The target was T33_dn2B: MEEAELAYLLGELAYKLGEYRIAIRAYRIALKRDPNNAEAWYNLGNAYYKQGDYREAIRYYLRALKLDPENAEAWYNLGNALYKQGKYDLAIIAYQAALEEDPNNAEAKQNLGNAKQKQGLEHHHHHH

The starting antibody Fv, with VH and VL each numbered sequentially, was: VH: QVQLVQSGAEVKKPGSSVKVSCKASGGTSKNSFVHWVRQAPGQGLEWMGIIWPKYGTAYYNQRFKGRVTITADESTSTAYMELSSLRSEDTAVYYCARGPLWFGLGSEDAVWGQGTLVTVSS VL: DIVMTQTPLSLSVTPGQPASISCRSSQSLLDDDVFTYLHWYLQKPGQSPQLLIYEVSKRASGVPDRFSGSGSGTDFTLKISRVEAEDVGVYYCMQFDPTLATFGQGTKLEIK

The predicted pose of the binder on its target:
């Protein structure tokens, strides 16, 4: 089994066990050897998200999406990370992209609505 | 493959508004975003914001928020940047650039328009 | 906001000699070595900006190998091993934090 594949499998196992720092390290090892693995970039983003490191999660979701722009789950989770950062305008963009790739994602529809409501409250507050 | 053609140079008075257009010719992808960047005479480049034309969703550099409006008309493959309450320091060449995803300025596939000189004179 | 500071702001080089341009960010752009969203543009006289180097060290298509980029964290460098007359223009570094793009002030390269 190649080192990159073994590191990726270690990342998956660590993630399931809730060992997100180990998962992050394992995914980084895998990606250094195989930087074109979109799934590994996406899962690295998920590990950072689980740690509450939303800024890092955003960076790695975007890398995954550069390689595989049709990954609806990556768009959706990018939207969630942006929302957690209070970047509601950008979260709306990400949720719209998620729904473009998977129109039946009810959570994305709901969270898009939530982000639009937050955006409207922000704009209303600033204008008063 | 894709070419961006911007509207012609404009001379404006302080306090007025300007609307610059950026029309794409050739094919565009659904994930294509339009960036606006300006350059004052003898100065560097300054990023103003982006739009996803399909949805009309825009995001702005906070420095311009409140004075800039970026819009798009997908039926004509045209993006627009409108800057209001013009001042002499808004004299600049305004560029549009189109690329994949919103980080597309760093992509080899990004295409820049020719630039539009806007002169704000008293 | 991340501020990008370039040095020097102006550079005058004899053809065939090397040139080096520095770009420093006010915050670390990324803490790992995998890649960083830092790019270099060249704006030749009378032209729109064109991408030279992307993600620190990757040359854009058609860019000669005399151009190279390096760096990490807060410190990035563009090098031209042998300056040619066609290299005249203003060089910009740019970072793209997914929420904001910021450019350096530019470095004007001239031929002596």

All structures and outcomes described here were predicted by computation, and none was tested in the laboratory.

## Mutant 1

VH F33D and Y59T replaced two aromatic residues: VH Phe33 lay against target Ile93, and VH Tyr59 against target Asp89 and Leu90. Predicted affinity decreased, so the starting design remained the running best. The mutant could not be placed reliably on the target, but small polar side chains probably covered this largely nonpolar patch poorly.

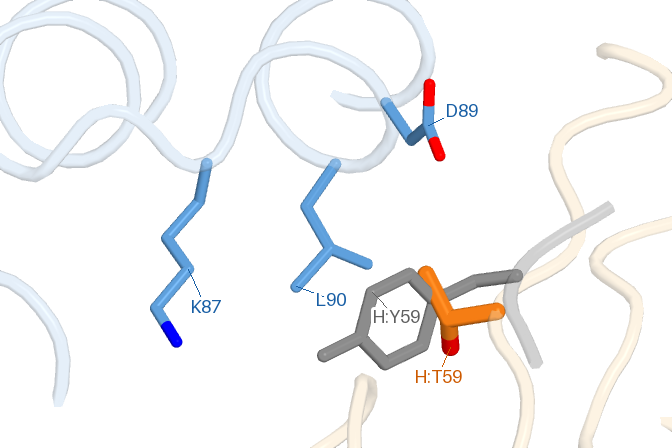
VH Y59T overlaid on the earlier pose, with the old side chain gray, the new one orange, and target Lys87, Asp89 and Leu90 blue. In every panel, a dashed line is a polar contact in that particular model; the text counts only contacts that most of the models share.

## Mutant 2

VL V34I and Y37W enlarged two CDR-L1 residues. The valine rested on target Trp41, while the tyrosine only grazed target Arg59, Leu62 and Arg63. Predicted affinity increased, and this mutant became the running best. VL Ile34 reached target Arg28 as well as Trp41, and VL Trp37 settled against target Arg59 and Leu62. Either substitution, or both, may have filled spare room at the interface.

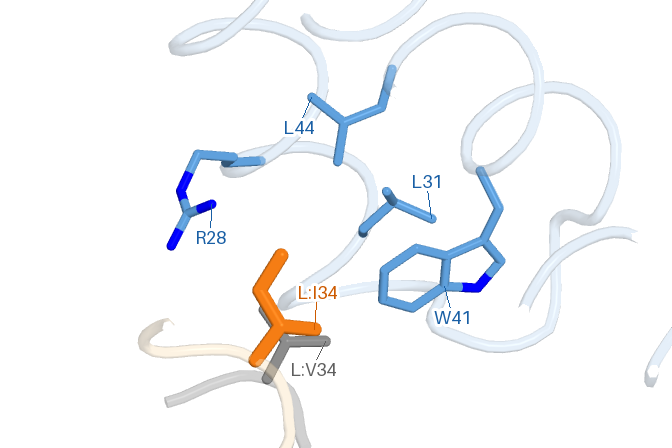
VL V34I with target Arg28, Leu31, Trp41 and Leu44.

## Mutant 3

VL D32Y and E55Y exchanged two acids for tyrosines. The aspartate hydrogen-bonded to target Tyr60, and the glutamate formed salt bridges with target Arg63 and Lys66. This mutant was expected to be a much weaker binder and was discarded. The Fv shifted, leaving VL Tyr32 on target Ile58 and VL Tyr55 on target Lys66. Neutral rings apparently could not replace acids along this basic surface.

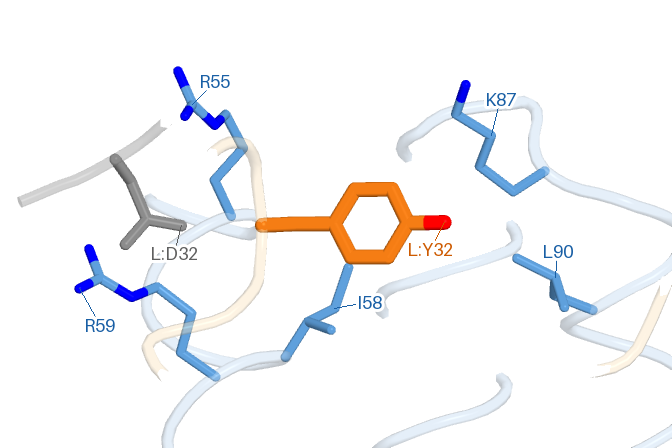
VL D32Y with target Arg55, Ile58 and Arg59, the old binder overlaid on the new pose.

## Mutant 4

VH W102I shrank a CDR-H3 residue that contacted target Leu62 and Leu78. Predicted affinity decreased, and the tryptophan was retained. Isoleucine met target Leu90 instead, suggesting that its short, branched side chain could not span the same surface.

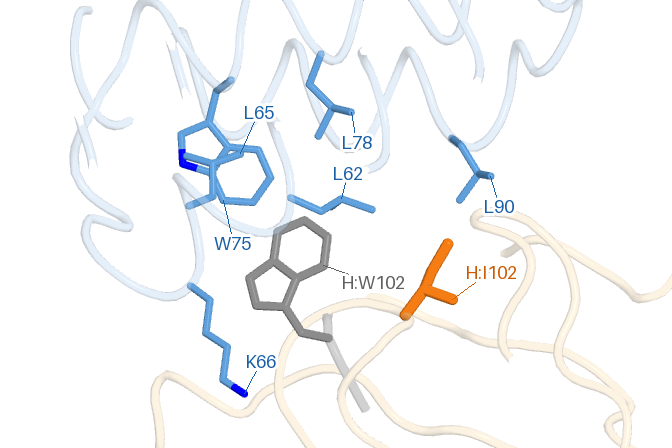
VH W102I with target Leu62, Leu78 and Leu90.

## Mutant 5

VH Y55F was combined with VL L30Y and P98L. VH Tyr55 hydrogen-bonded to target Glu100, VL Leu30 touched target Arg59, and VL Pro98 sat against target Ile58 and Leu62. The combination was set aside because predicted affinity decreased. VL Leu98 preserved the proline's contacts, but VL Tyr30 found no lasting partner, and VH Phe55 lacked the hydroxyl for the hydrogen bond. Either loss could have contributed.

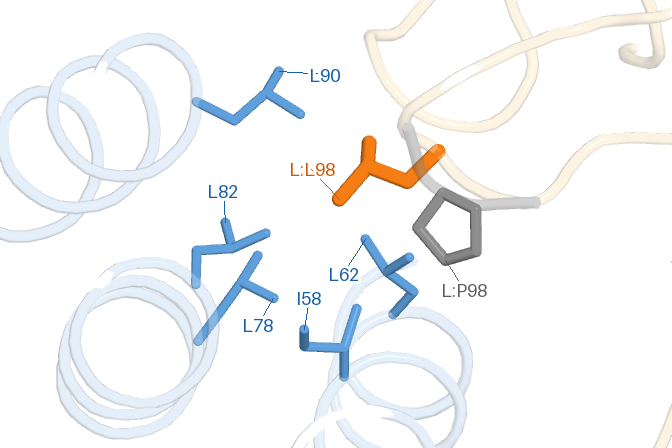
VL P98L with target Ile58, Leu62 and Leu90.

## Mutant 6

VL L30Q and F35D made CDR-L1 more polar. Both original residues contacted target Arg59, and the phenylalanine also met Trp41, Tyr60 and Arg63. A weaker binder was predicted, so the running best stood. VL Gln30 merely brushed target Arg59, and VL Asp35 kept only target Trp41. Despite the nearby arginines, this spot seemed to need nonpolar bulk more than negative charge.

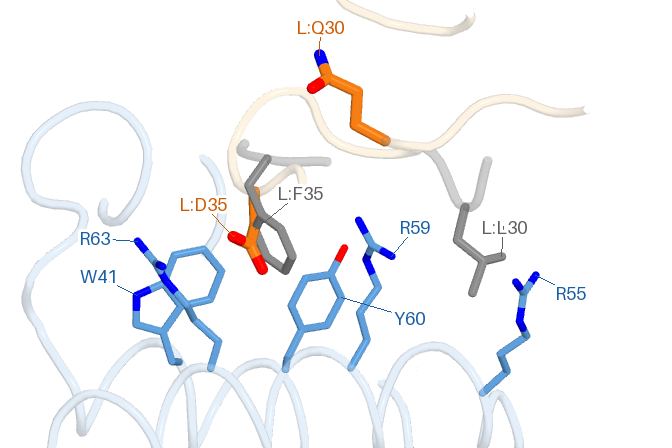
VL F35D and L30Q with target Trp41, Arg59, Tyr60 and Arg63.

## Mutant 7

VH N31Y replaced a CDR-H1 asparagine that had no consistent contact with the target. Predicted affinity increased, and the substitution joined the running best. The tyrosine lay against target Pro69, Trp75, Ala97 and Glu101 and hydrogen-bonded to Glu101. The gain probably came from covering unused surface with a ring that also supplied a polar bond.

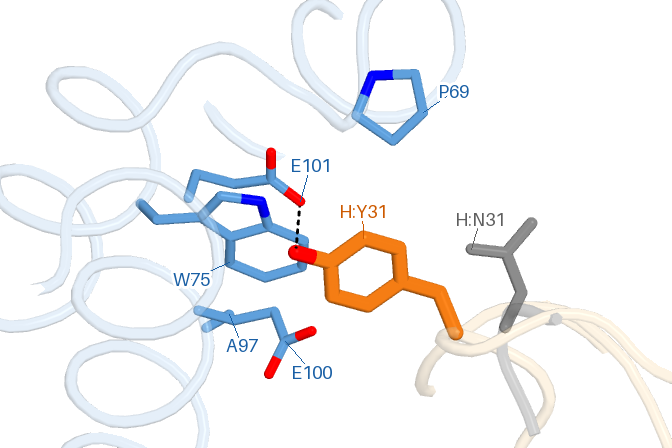
VH N31Y with target Pro69, Trp75, Ala97 and Glu101.

## Mutant 8

VH L101I altered a leucine resting on target Trp75, while VL F35L removed the ring beside target Trp41, Arg59, Tyr60 and Arg63. Predicted affinity was essentially unchanged, and neither was kept. VH Ile101 held target Trp75 and added Leu65, while VL Leu35 preserved most of the ring's contacts. Both positions appeared to tolerate another hydrophobic side chain.

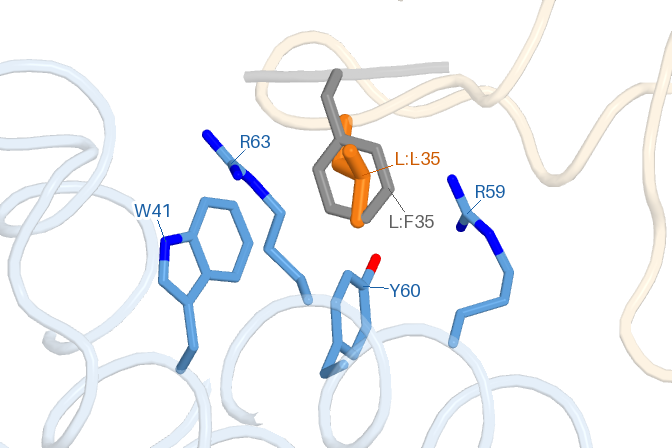
VL F35L with target Trp41, Arg59, Tyr60 and Arg63.

## Mutant 9

VH W102M was paired with VL L30D. In the running best, the tryptophan touched target Leu62, Leu78, Leu82, Leu90 and Ile93, and the leucine touched target Glu56 and Arg59. The mutant was expected to bind about equally well and was not adopted. Methionine only skimmed target Leu62 and Leu90, and aspartate made no stable contact. The contacts did not explain why these losses cost so little.

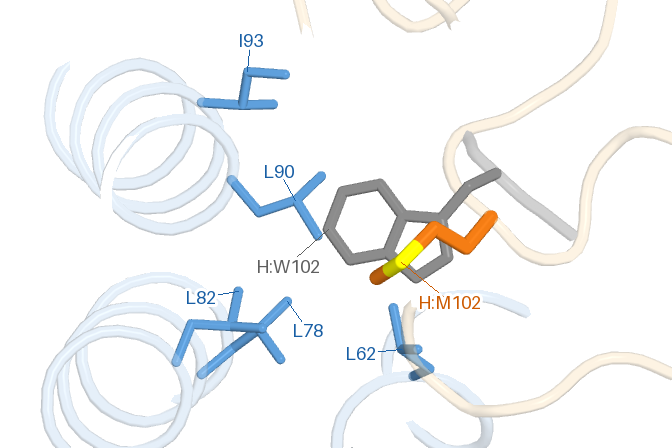
VH W102M with target Leu62, Leu78, Leu82, Leu90 and Ile93.

## Mutant 10

VH K54R changed the CDR-H2 lysine that formed a salt bridge with target Glu100. Predicted affinity held steady, and the lysine stayed. Arginine made the same bridge, so either positive side chain seemed adequate.

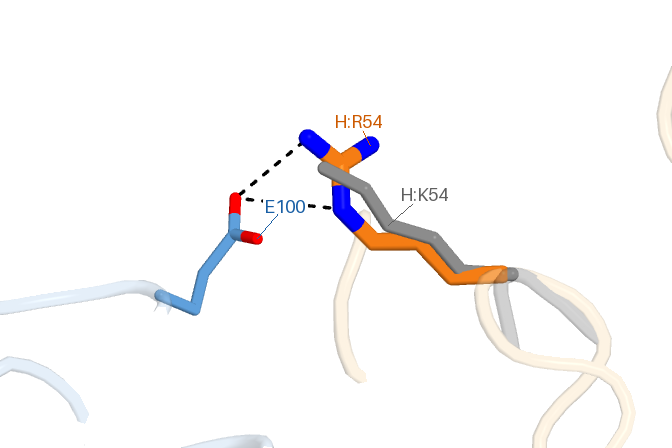
VH K54R with target Glu100.

## Mutant 11

VH Y31S removed the ring covering target Pro69, Trp75, Ala97 and Glu101, and VL L30I reshaped the leucine beside target Glu56 and Arg59. Predicted affinity decreased, and both were dropped. Serine had no regular partner, isoleucine scarcely reached target Arg59, and VH Lys30 lost its salt bridge to target Glu101. Given mutant 7, losing the tyrosine was the likelier cause.

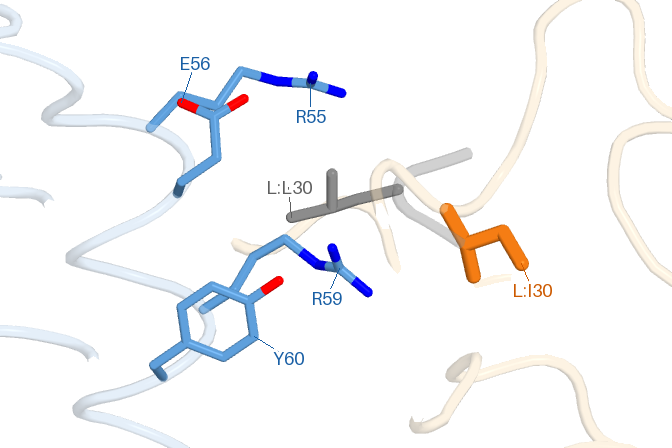
VL L30I with target Arg55, Glu56, Arg59 and Tyr60.

## Mutant 12

VH E108D and VL D31Y changed two acids, neither in sustained contact with the target. Expected to be a stronger binder, this mutant became the running best. VL Tyr31 leaned on target Arg59, while VH Asp108 remained unengaged. VH Trp102 also traded target Leu62, Leu78 and Leu82 for Lys66 and Pro69. Aromatic rings pair well with arginine, which may explain the gain, although neither substitution was tried alone.

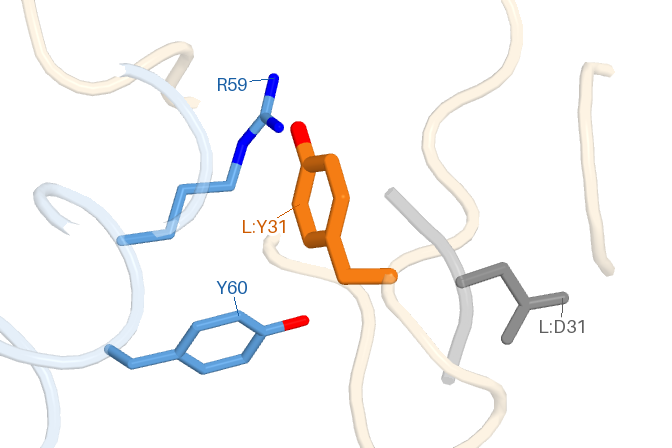
VL D31Y with target Arg59 and Tyr60.

## Mutant 13

VH L101S and G104A accompanied VL F96N. The leucine contacted target Trp75, the phenylalanine contacted target Leu62, and the glycine had no stable partner. Predicted affinity decreased, leaving the running best in place. None of the new residues engaged the target consistently. Replacing hydrophobic contacts with small polar groups was the probable cost, even though VH Trp102 and Phe103 moved onto target Leu62.

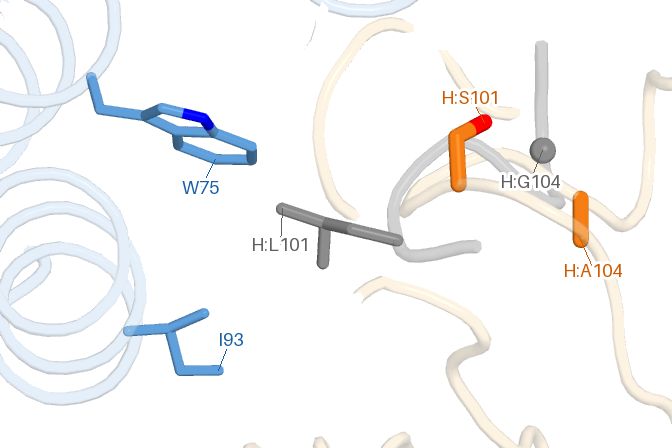
VH L101S and G104A with target Trp75 and Ile93.

## Mutant 14

VH K54R and L101S together altered the lysine paired with target Glu100 and the leucine on target Trp75. The result was predicted to be a weaker binder and was not kept. Arginine maintained the salt bridge, whereas serine lost target Trp75. Because VH K54R alone had been neutral earlier, the missing leucine was probably responsible.

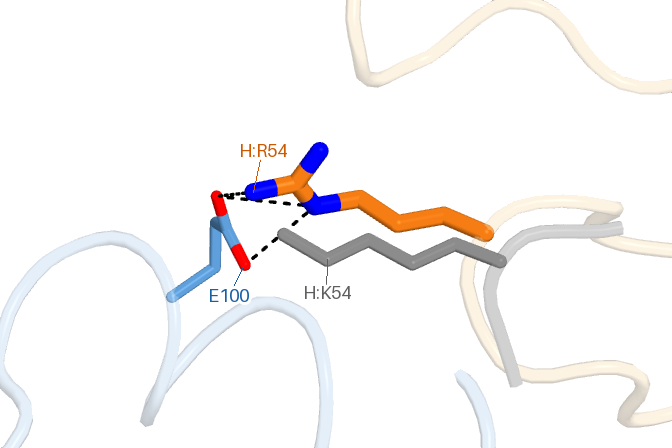
VH K54R beside target Glu100.

## Mutant 15

VH L105F came with VL Y31A and E55R. The leucine touched target Leu62 and Lys66, the tyrosine lay on target Arg59, and the glutamate paired with target Arg63. Predicted affinity decreased sharply, and all three were rejected. In a shifted pose, VH Phe105 retained only target Leu62, and both new VL residues were disengaged. Placing a positive charge near target Arg63 plausibly added repulsion to the lost contacts.

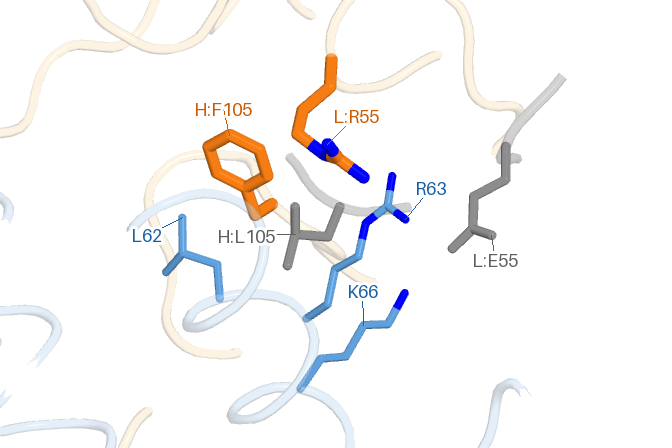
VH L105F and VL E55R with target Leu62, Arg63 and Lys66.

## Mutant 16

VH Y31G removed the tyrosine hydrogen-bonded to target Glu101 and the Ala97 backbone, while VL E55R reversed the charge facing target Arg63. A far weaker binder was predicted, and the running best was retained. No reliable binding arrangement emerged, so new contacts could not be assigned. Losing both an aromatic anchor and a salt bridge was a likely explanation.

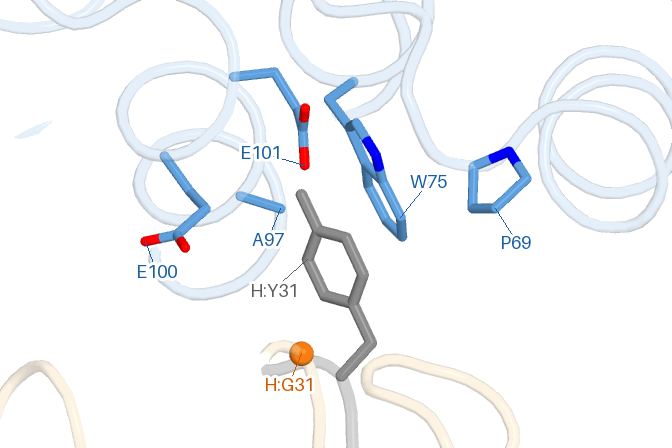
VH Y31G with target Pro69, Trp75, Ala97 and Glu101.

## Mutant 17

VH F103Q and A110V, with VL L30S, changed three residues that lacked persistent target contacts in the running best. Predicted affinity increased, and all three were carried forward. Only VH Gln103 engaged the target, lying against Lys66 and hydrogen-bonding to it. Elsewhere, VH Leu101 and Trp102 gained target Leu62 as VH Leu105 lost it, and VL Tyr31 reached target Arg55. The new bond or these rearrangements may have helped, but no single substitution could be credited.

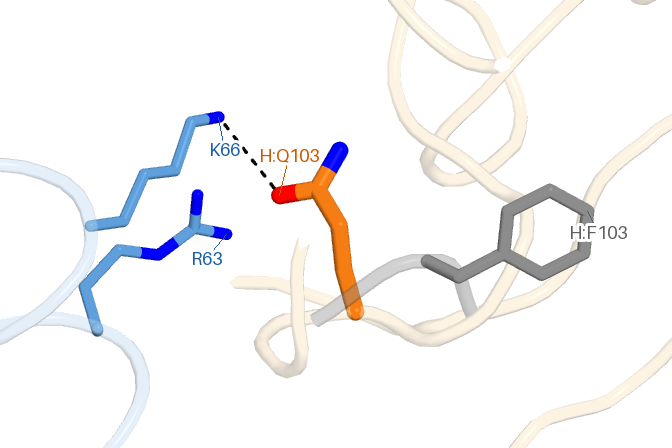
VH F103Q with target Arg63 and Lys66, the old binder overlaid on the new pose.

## The final design and its lessons

Mutant 17 was the best overall, with far higher predicted affinity than the start and a confidently modelled interface: VH: QVQLVQSGAEVKKPGSSVKVSCKASGGTSKYSFVHWVRQAPGQGLEWMGIIWPKYGTAYYNQRFKGRVTITADESTSTAYMELSSLRSEDTAVYYCARGPLWQGLGSDDVVWGQGTLVTVSS VL: DIVMTQTPLSLSVTPGQPASISCRSSQSLSYDDIFTWLHWYLQKPGQSPQLLIYEVSKRASGVPDRFSGSGSGTDFTLKISRVEAEDVGVYYCMQFDPTLATFGQGTKLEIK

It carried VH N31Y, F103Q, E108D and A110V, together with VL L30S, D31Y, V34I and Y37W.

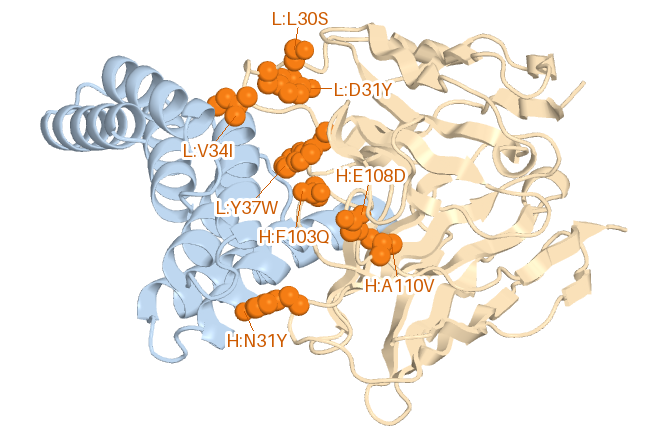
The final complex, with the target pale blue, the binder pale orange and side chains that differ from the start as orange spheres.

The predictions favored broad hydrophobic and aromatic coverage of the target's helices. The clearest evidence supported VH Tyr31 over target Pro69, Trp75 and Ala97, and leucine or isoleucine at VH 101 against target Trp75. Tryptophan at VH 102 outperformed isoleucine, although methionine was tolerated in a double mutant. Combined substitutions suggested aromatics at VH 33 and 59 and VL 31 and 37, with nonpolar bulk at VL 34 and 35.

Around these contacts, the predictions favored complementary polar groups: lysine or arginine at VH 54 facing target Glu100, glutamate at VL 55 facing target Arg63 and Lys66, and possibly glutamine at VH 103. They argued against small or polar replacements at the hydrophobic anchors, and against removing VL Glu55. Every large decrease in predicted affinity involved losing that acid, although always alongside other substitutions.